The surface of aldoketomutase covered by this binder was a stretch of β-sheet and its adjoining loops, where exposed phenylalanines lay among charged side chains and accessible backbone groups. The binder, a helical miniprotein of 74 residues, met it mainly with its third and fourth helices. All structures and binding effects described here were computed, not measured.

Target sequence: MAKAIHTMIRVLDADKSVAFYNQAFGLDIAERIDFETFTLIYLRNEEADFEVELTVNKGRTEPYNLGDGYGHLAVAVDDVDAEHARFRELGFKVGNLVDFRNNGALLARFLFVEDPDGYKIEVLQRAGRYV

Starting binder sequence: GSAPEEKFADRIRAAARRNGVTDEDKIEEGVDLAIEAGEQSDQRTFQDWLGDNKVSYQDVKSLFHDYEGAVGEQ

Structure prediction before any mutation:
């Protein structure tokens, strides 16, 4: 039996990413580990043990190619409409709210927001299976 | 169409073809519905088209975000 403990993303600017995940989702630095050629930063809050692991490669200046096979991290929020308005006010790159239906029934209400490196995060209304 | 719209349309066509849609008239119908959905922020008719043509929503889900961002760069 395994426990999922983190997902890792490569980021160009540690401070921008830490600020984004804190302002957007209330994630805080749980640990920072500095190596000769890279730094690891672990982000979480009190809602879960699961973390976002930031890898900051020292000296890298070119944006990463995110590819076409990567999906997204997903987070559930109490009020996705309020988060949409808040993200727009903060100036984040955020898409429109979407209602996804299955046979006419609402399955999910969500938006995408981008982090500083262009990673999409799906932000869902906490309901049904998205809790 | 604009350059962002044409890129979005091509990505929708590619997703439809990957999901096995071979009728070009059906594909172009899906493209038109997707563009309308992005412009009106209402995907209901497009989602119905996806179901009818067995195209996975997961293959197109994030394309709307990319399109909206490109168009919104006023």

Each variant was made from the parent sequence, meaning the best design up to that point, and compared with it. The first carried H65W, in the binder's fourth helix. His65 lay against the target's Val94, Phe112, Glu114 and Lys120, and hydrogen-bonded to Glu114 and the backbone of Gly95. Predicted binding was far weaker, and the binder could no longer be placed reliably on the target. The indole was probably too large for the space that held the imidazole.

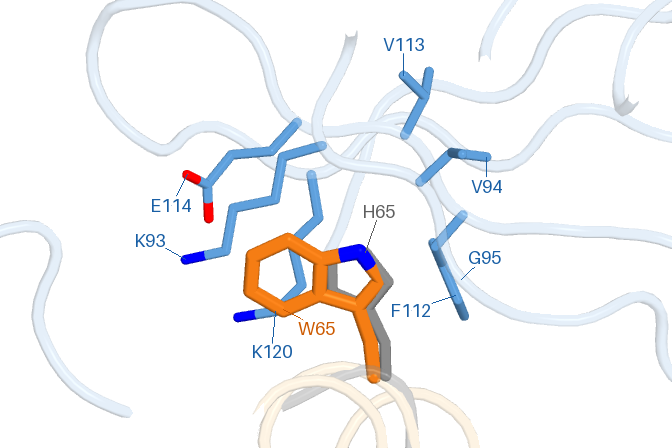
H65W, with the old side chain in gray, the new one in orange and target residues, including Val94, Phe112 and Glu114, in blue. The close-ups each come from a single predicted structure, whose polar contacts are dashed; the text goes by what most predictions agree on, which may be fewer bonds.

In the third helix, Q47V replaced a glutamine that hydrogen-bonded to the target backbone at Asp99 and Arg101 and rested on Phe100. This variant was a much poorer predicted binder, with no dependable model of the complex. A short, nonpolar valine side chain cannot hydrogen-bond to a strand, which likely accounted for the loss.

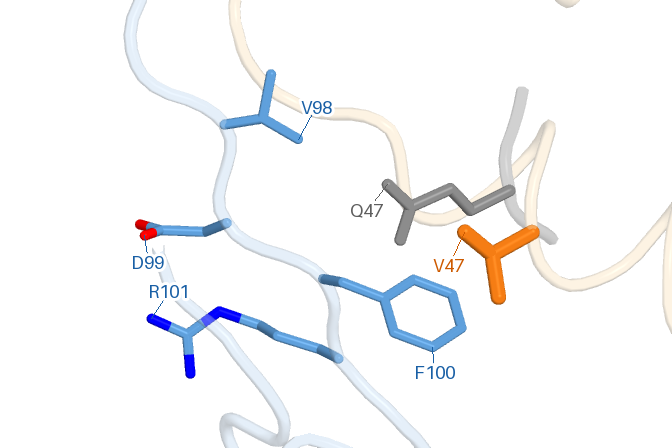
Q47V beside the target strand from Val98 to Arg101.

The binder's Lys61, in the fourth helix, lay across the target's His72, Phe110 and Phe112 and formed a salt bridge with Glu122. With K61N, the design was expected to be a far weaker binder, and its position on the target became uncertain. Asparagine presumably lacked both the length to cover the rings and the charge to pair with the glutamate.

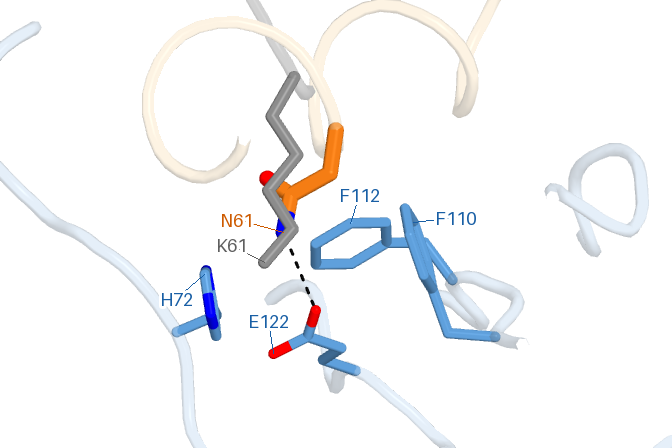
K61N with the target's His72, Phe110, Phe112 and Glu122.

K61Y exchanged the same lysine, with its aromatic neighbors and salt bridge, for a tyrosine. Predicted binding was weaker, though the drop was smaller than with asparagine. No trustworthy arrangement emerged here either, but a ring might have recovered some nonpolar contact while still leaving the target's Glu122 without a partner.

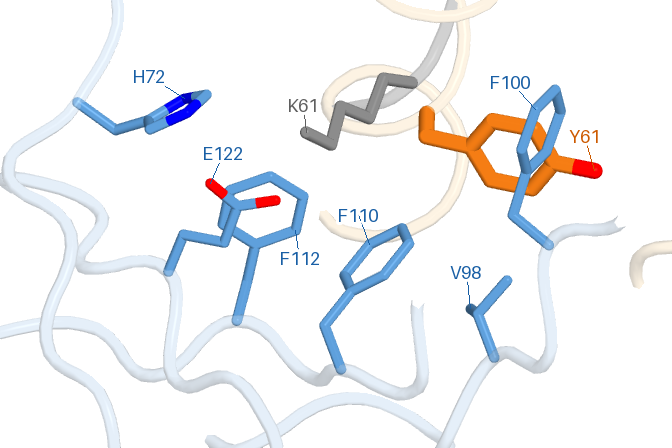
K61Y among target residues including His72, Phe100, Phe110, Phe112 and Glu122.

D66K reversed the charge of a fourth-helix aspartate that paired with the target's Lys120 but also sat near the like-charged Glu114. The result was a far poorer predicted binder that could not be docked with confidence. This suggested that attraction to Lys120 mattered more than any repulsion from Glu114.

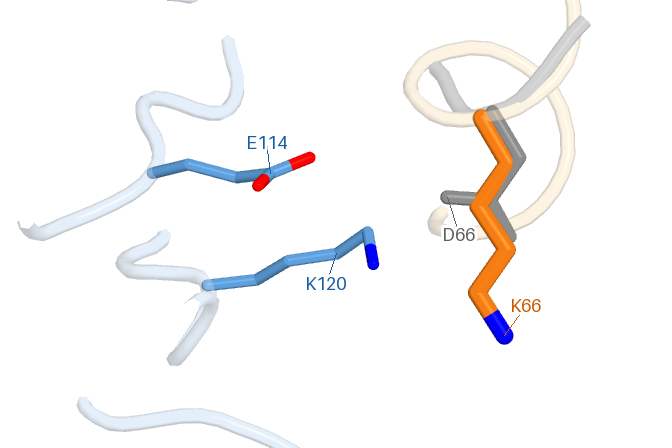
D66K near the target's Glu114 and Lys120.

H65N put a smaller polar side chain in place of the histidine lodged among the target's Val94, Phe112, Glu114 and Lys120. Predicted binding was much weaker, and the complex was poorly defined. Asparagine can mimic some of histidine's hydrogen bonding, so the missing ingredient may have been the ring's flat surface.

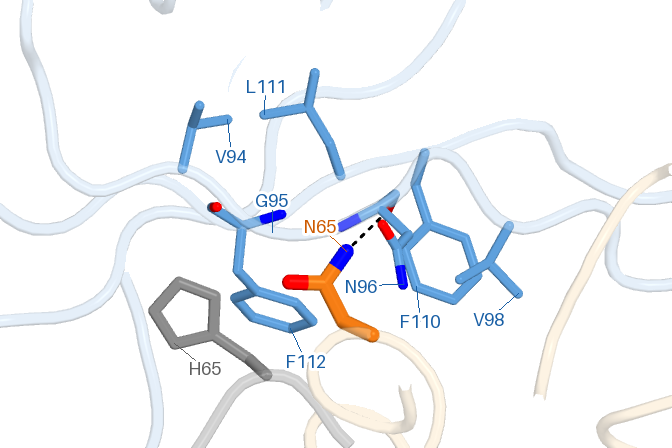
H65N with target residues including Val94, Gly95, Asn96 and Phe112.

R44D/Y57E changed both the binder's Arg44, in the third helix close to the target's similarly charged Arg101, and its Tyr57, in the fourth helix against the target's Phe100 and Phe110. The variant was expected to be a much weaker binder and gave no reliable bound structure. A carboxylate against phenylalanines was a plausible culprit, although the effects of the mutations could not be separated.

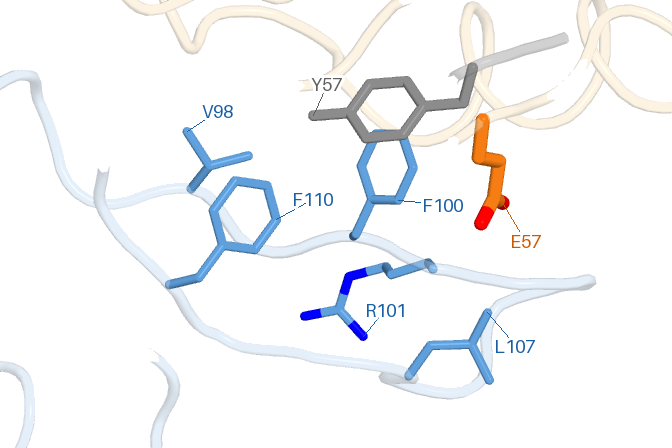
Y57E with target residues including Phe100, Arg101 and Phe110.

S41E/Y57W replaced a binder loop serine that hydrogen-bonded to the target's Asn96, and enlarged the ring facing Phe100 and Phe110. Predicted binding was far weaker, leaving the binder's placement in doubt. The lost serine bond, the bulk of tryptophan or both could have been responsible. The starting design remained the parent sequence.

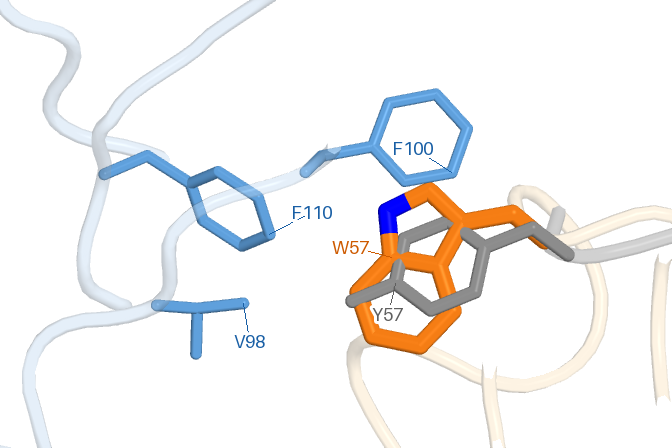
Y57W beside the target's Val98, Phe100 and Phe110.

Near the end of the fourth helix, G72E gave a side chain to a position with no consistent target contact. This variant was a better predicted binder and became the parent sequence. Glu72 formed a salt bridge with the target's Arg88, extending the interface onto a target helix. That pairing probably explained the gain, perhaps helped by glutamate's greater preference for helices compared with glycine.

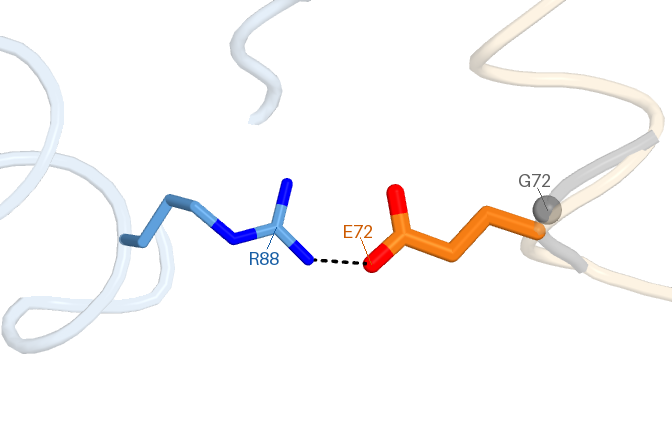
G72E and the target's Arg88.

Q43F placed an aromatic ring in the third helix, where the glutamine had leaned on the target's Val98. Predicted binding was much weaker, and no convincing complex was obtained. Although valine is a hydrophobic neighbor, there may have been too little room beside it for a rigid ring.

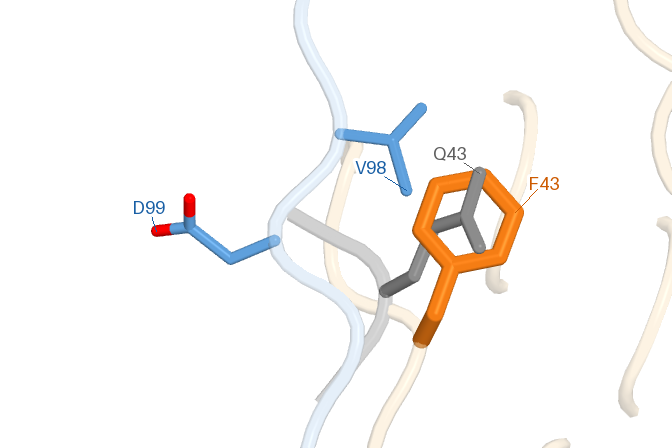
Q43F next to the target's Val98 and Asp99.

G69V altered a fourth-helix glycine that only grazed the target's Lys93. The design was expected to be a stronger binder, and the mutation joined G72E in the parent sequence. Val69 now sat against Lys93, whose long hydrocarbon stem can serve as a nonpolar surface. Filling that gap, and removing a flexible glycine from the helix, could both have helped.

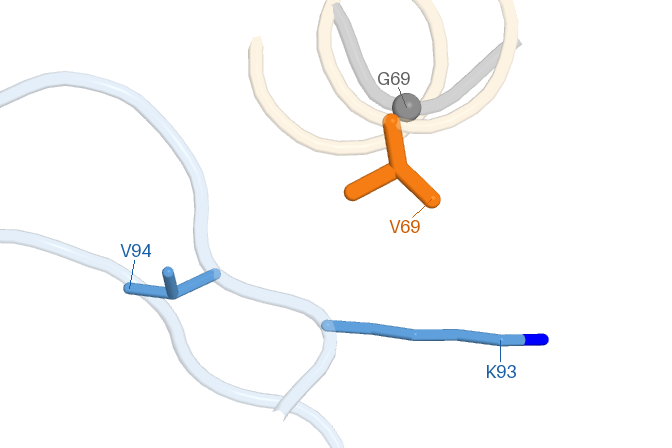
G69V beside the target's Lys93 and Val94.

H65W was then tested in this background, where the histidine kept its earlier contacts and also touched the target's Val113 and hydrogen-bonded to the Phe112 backbone. It was again a far poorer predicted binder, without a well-defined binding mode. The added contacts further along the helix had apparently not offset the cost of the larger ring.

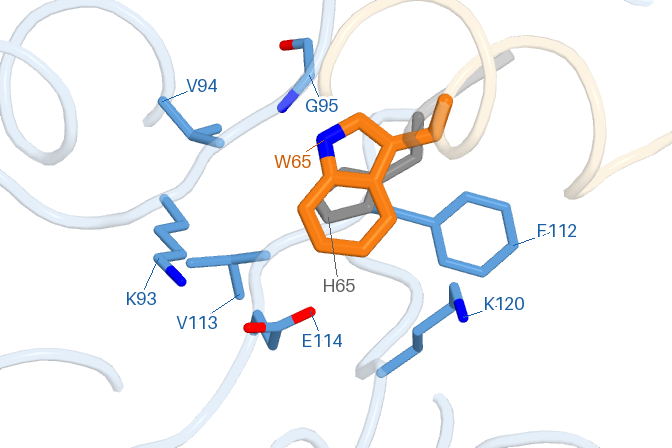
H65W among target residues including Val94, Phe112, Val113 and Glu114.

Y57F/S62E, both in the fourth helix, removed the hydroxyl from the ring on the target's Phe100 and Phe110 and replaced a serine adjoining Phe112 and Lys120. Predicted binding was stronger, and both mutations were carried forward. Phe57 kept the tyrosine's partners, while Glu62 kept the serine's and added a hydrogen bond to the target's His72. That bond, with a negative charge near Lys120, offered a likely explanation, but this variant alone could not assign the credit.

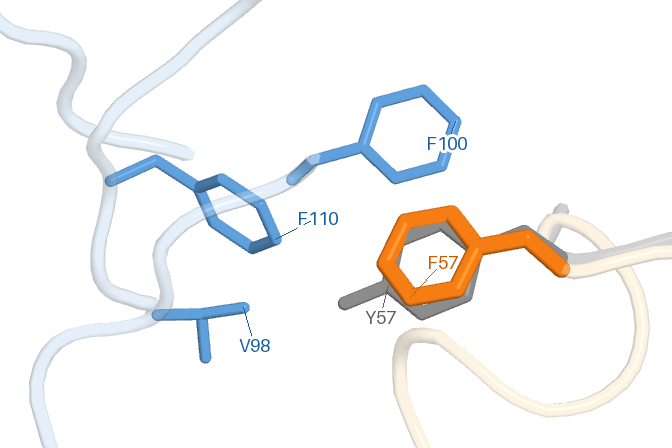
Y57F with the target's Val98, Phe100 and Phe110.

F57Y restored the hydroxyl to the ring lying on the target's Phe100 and Phe110, leaving the binder's Glu62 in place. Predicted binding was essentially unchanged, and the parent sequence kept Phe57. Tyrosine made the same contacts, so the hydroxyl seemed to matter little, which pointed to S62E as the source of the preceding gain.

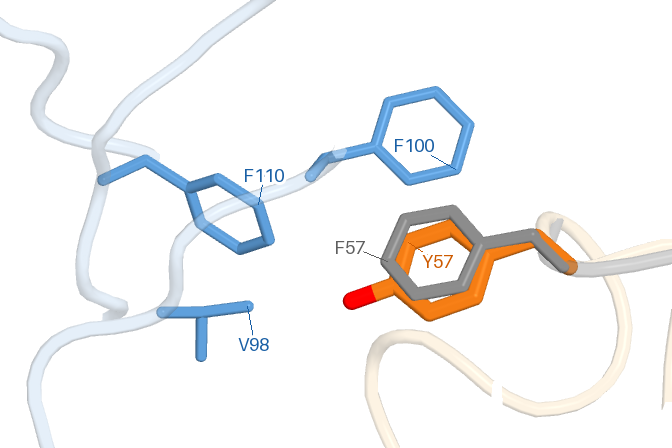
F57Y with the target's Val98, Phe100 and Phe110.

G38A/H65F combined a mutation in the second helix, where the glycine just brushed the target's Asn96, with replacement of the histidine bonded to Gly95, Phe112 and Glu114. The variant was an about equally good predicted binder and was not adopted. Ala38 still hardly reached Asn96. Phe65 lost the hydrogen bonds but nestled against the target's Lys93 to Gly95, Phe112 to Glu114, and Lys120, and the binder's Asp66 was no longer close to Glu114. Packing by a similarly sized ring may have compensated for the polar contacts, though a contribution from Ala38 could not be excluded.

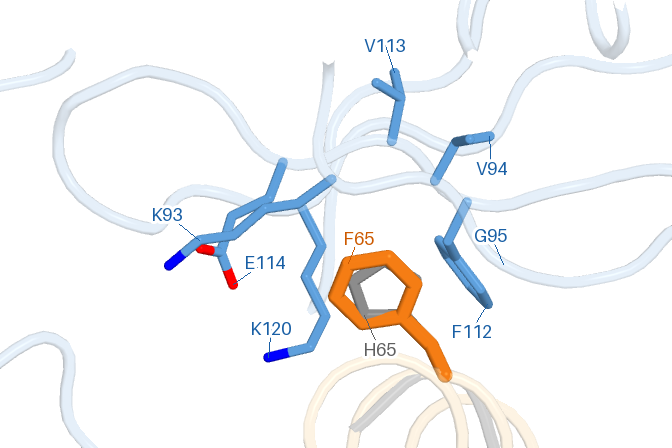
H65F among target residues including Lys93, Val94, Phe112 and Glu114.

E62W replaced the glutamate that hydrogen-bonded to the target's His72 and lay against Phe112 and Lys120. This design was expected to be a far weaker binder. Trp62 nevertheless kept those interactions and also reached the target's Gly71, so its own contacts did not explain the drop. The binder's Lys61 lost contact with His72, however, hinting at crowding, and removing the negative charge near Lys120 may have added to the cost.

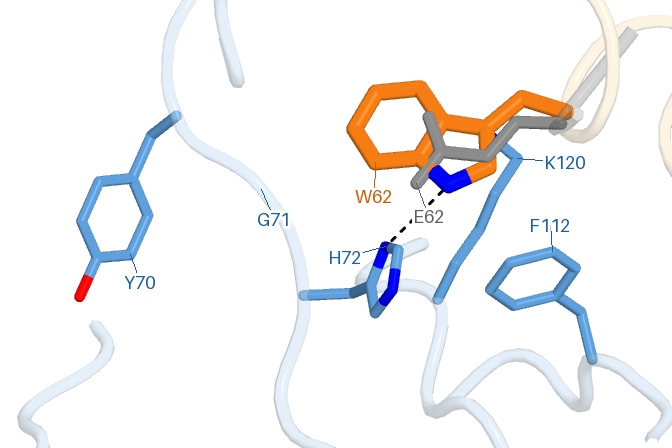
E62W with the target's Tyr70, Gly71, His72, Phe112 and Lys120.

H65W was also made in the parent sequence containing Phe57 and Glu62, where the histidine still bridged the target's Gly95 loop and Phe112 strand. Predicted binding was much weaker. This time the complex could be interpreted: Trp65 touched only Phe112, Val113 and Glu114 and made no hydrogen bonds. The binder's Asp66 also left the vicinity of Glu114, and its Glu72 lost the salt bridge to Arg88, as though the indole had shifted the end of the helix.

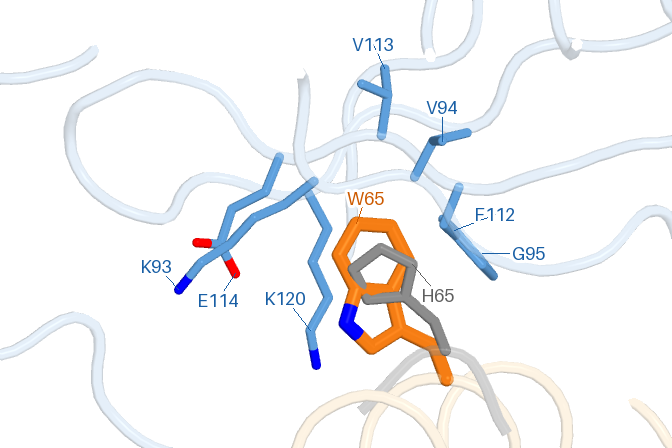
H65W with target residues including Gly95, Phe112, Val113 and Glu114.

D66L put a nonpolar side chain in place of the aspartate paired with the target's Lys120 and close to Glu114. The variant was a much poorer predicted binder. Leucine made only glancing contact with either residue. As with D66K, losing the salt bridge appeared to outweigh any relief from repulsion.

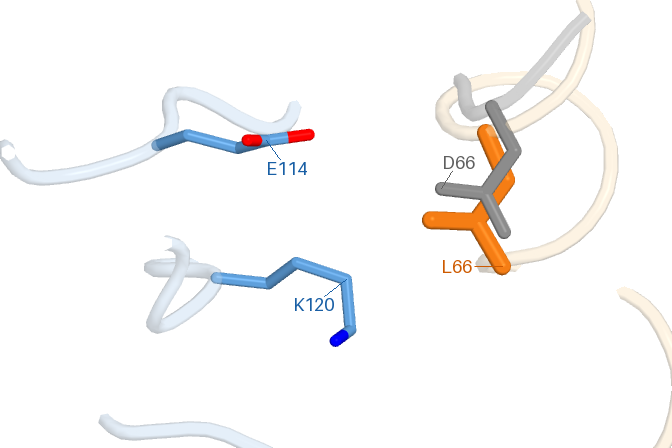
D66L near the target's Glu114 and Lys120.

E68M replaced a fourth-helix glutamate that hydrogen-bonded to both the side chain and backbone of the target's Asn96. Predicted binding was weaker, so the parent sequence stood. Met68 still rested on Asn96 but made neither bond. The binder's Ser41 also gave up its bond to Asn96, engaging the target backbone at Leu97 and Asp99 instead, which apparently did not make up the difference.

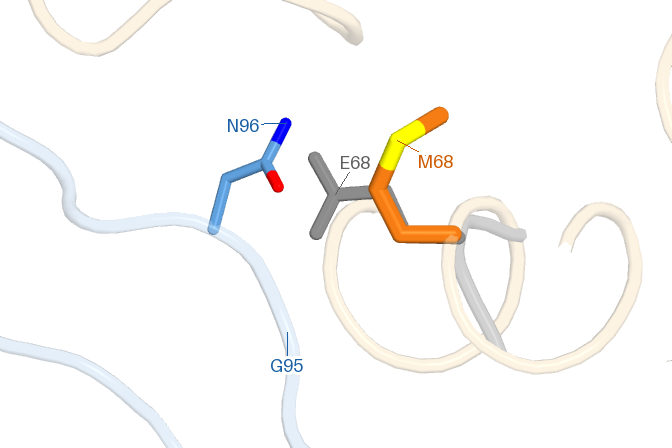
E68M beside the target's Gly95 and Asn96.

The best design overall carried Y57F/S62E/G69V/G72E. It was a far better predicted binder than the start, with a confidently modelled interface in which the binder's unmutated Glu73 also formed a salt bridge with the target's Lys93.

Final binder sequence: GSAPEEKFADRIRAAARRNGVTDEDKIEEGVDLAIEAGEQSDQRTFQDWLGDNKVSFQDVKELFHDYEVAVEEQ

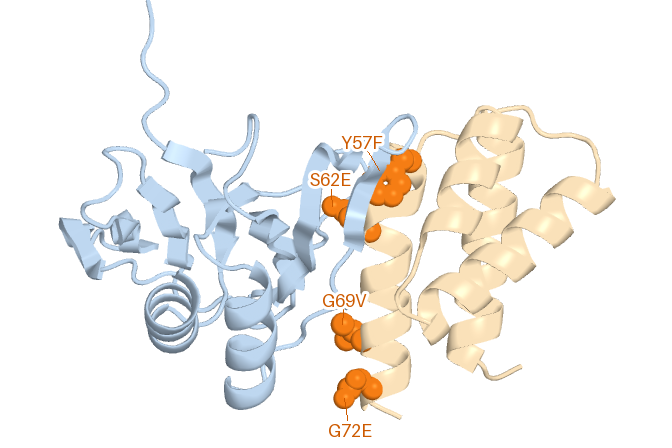
The whole final complex, with the target in pale blue, the binder in pale orange and the side chains that differ from the start as orange spheres.

Against this target, the predictions favored a helix that covered the exposed phenylalanines and matched the charges around them. At the center, they preferred phenylalanine or tyrosine at binder position 57, lysine at 61 to cross the target's rings and reach Glu122, and a modest ring at 65, either histidine or possibly phenylalanine. Around these, they favored acidic residues at 62, 66 and 72, facing the target's His72, Lys120 and Arg88 respectively, and valine at 69 against Lys93. Hydrogen-bonding side chains were preferred where target backbone was accessible, with the binder's Gln47 at the strand and its Glu68 at the Asn96 loop.

The predictions argued against tryptophan at binder positions 62 and 65, phenylalanine at 43, shrinking 65 to asparagine, and giving up the salt bridges or hydrogen bonds at 47, 61, 66 and 68. Predicted gains came from keeping that central chemistry and giving small residues along the fourth helix side chains suited to the target residues within reach.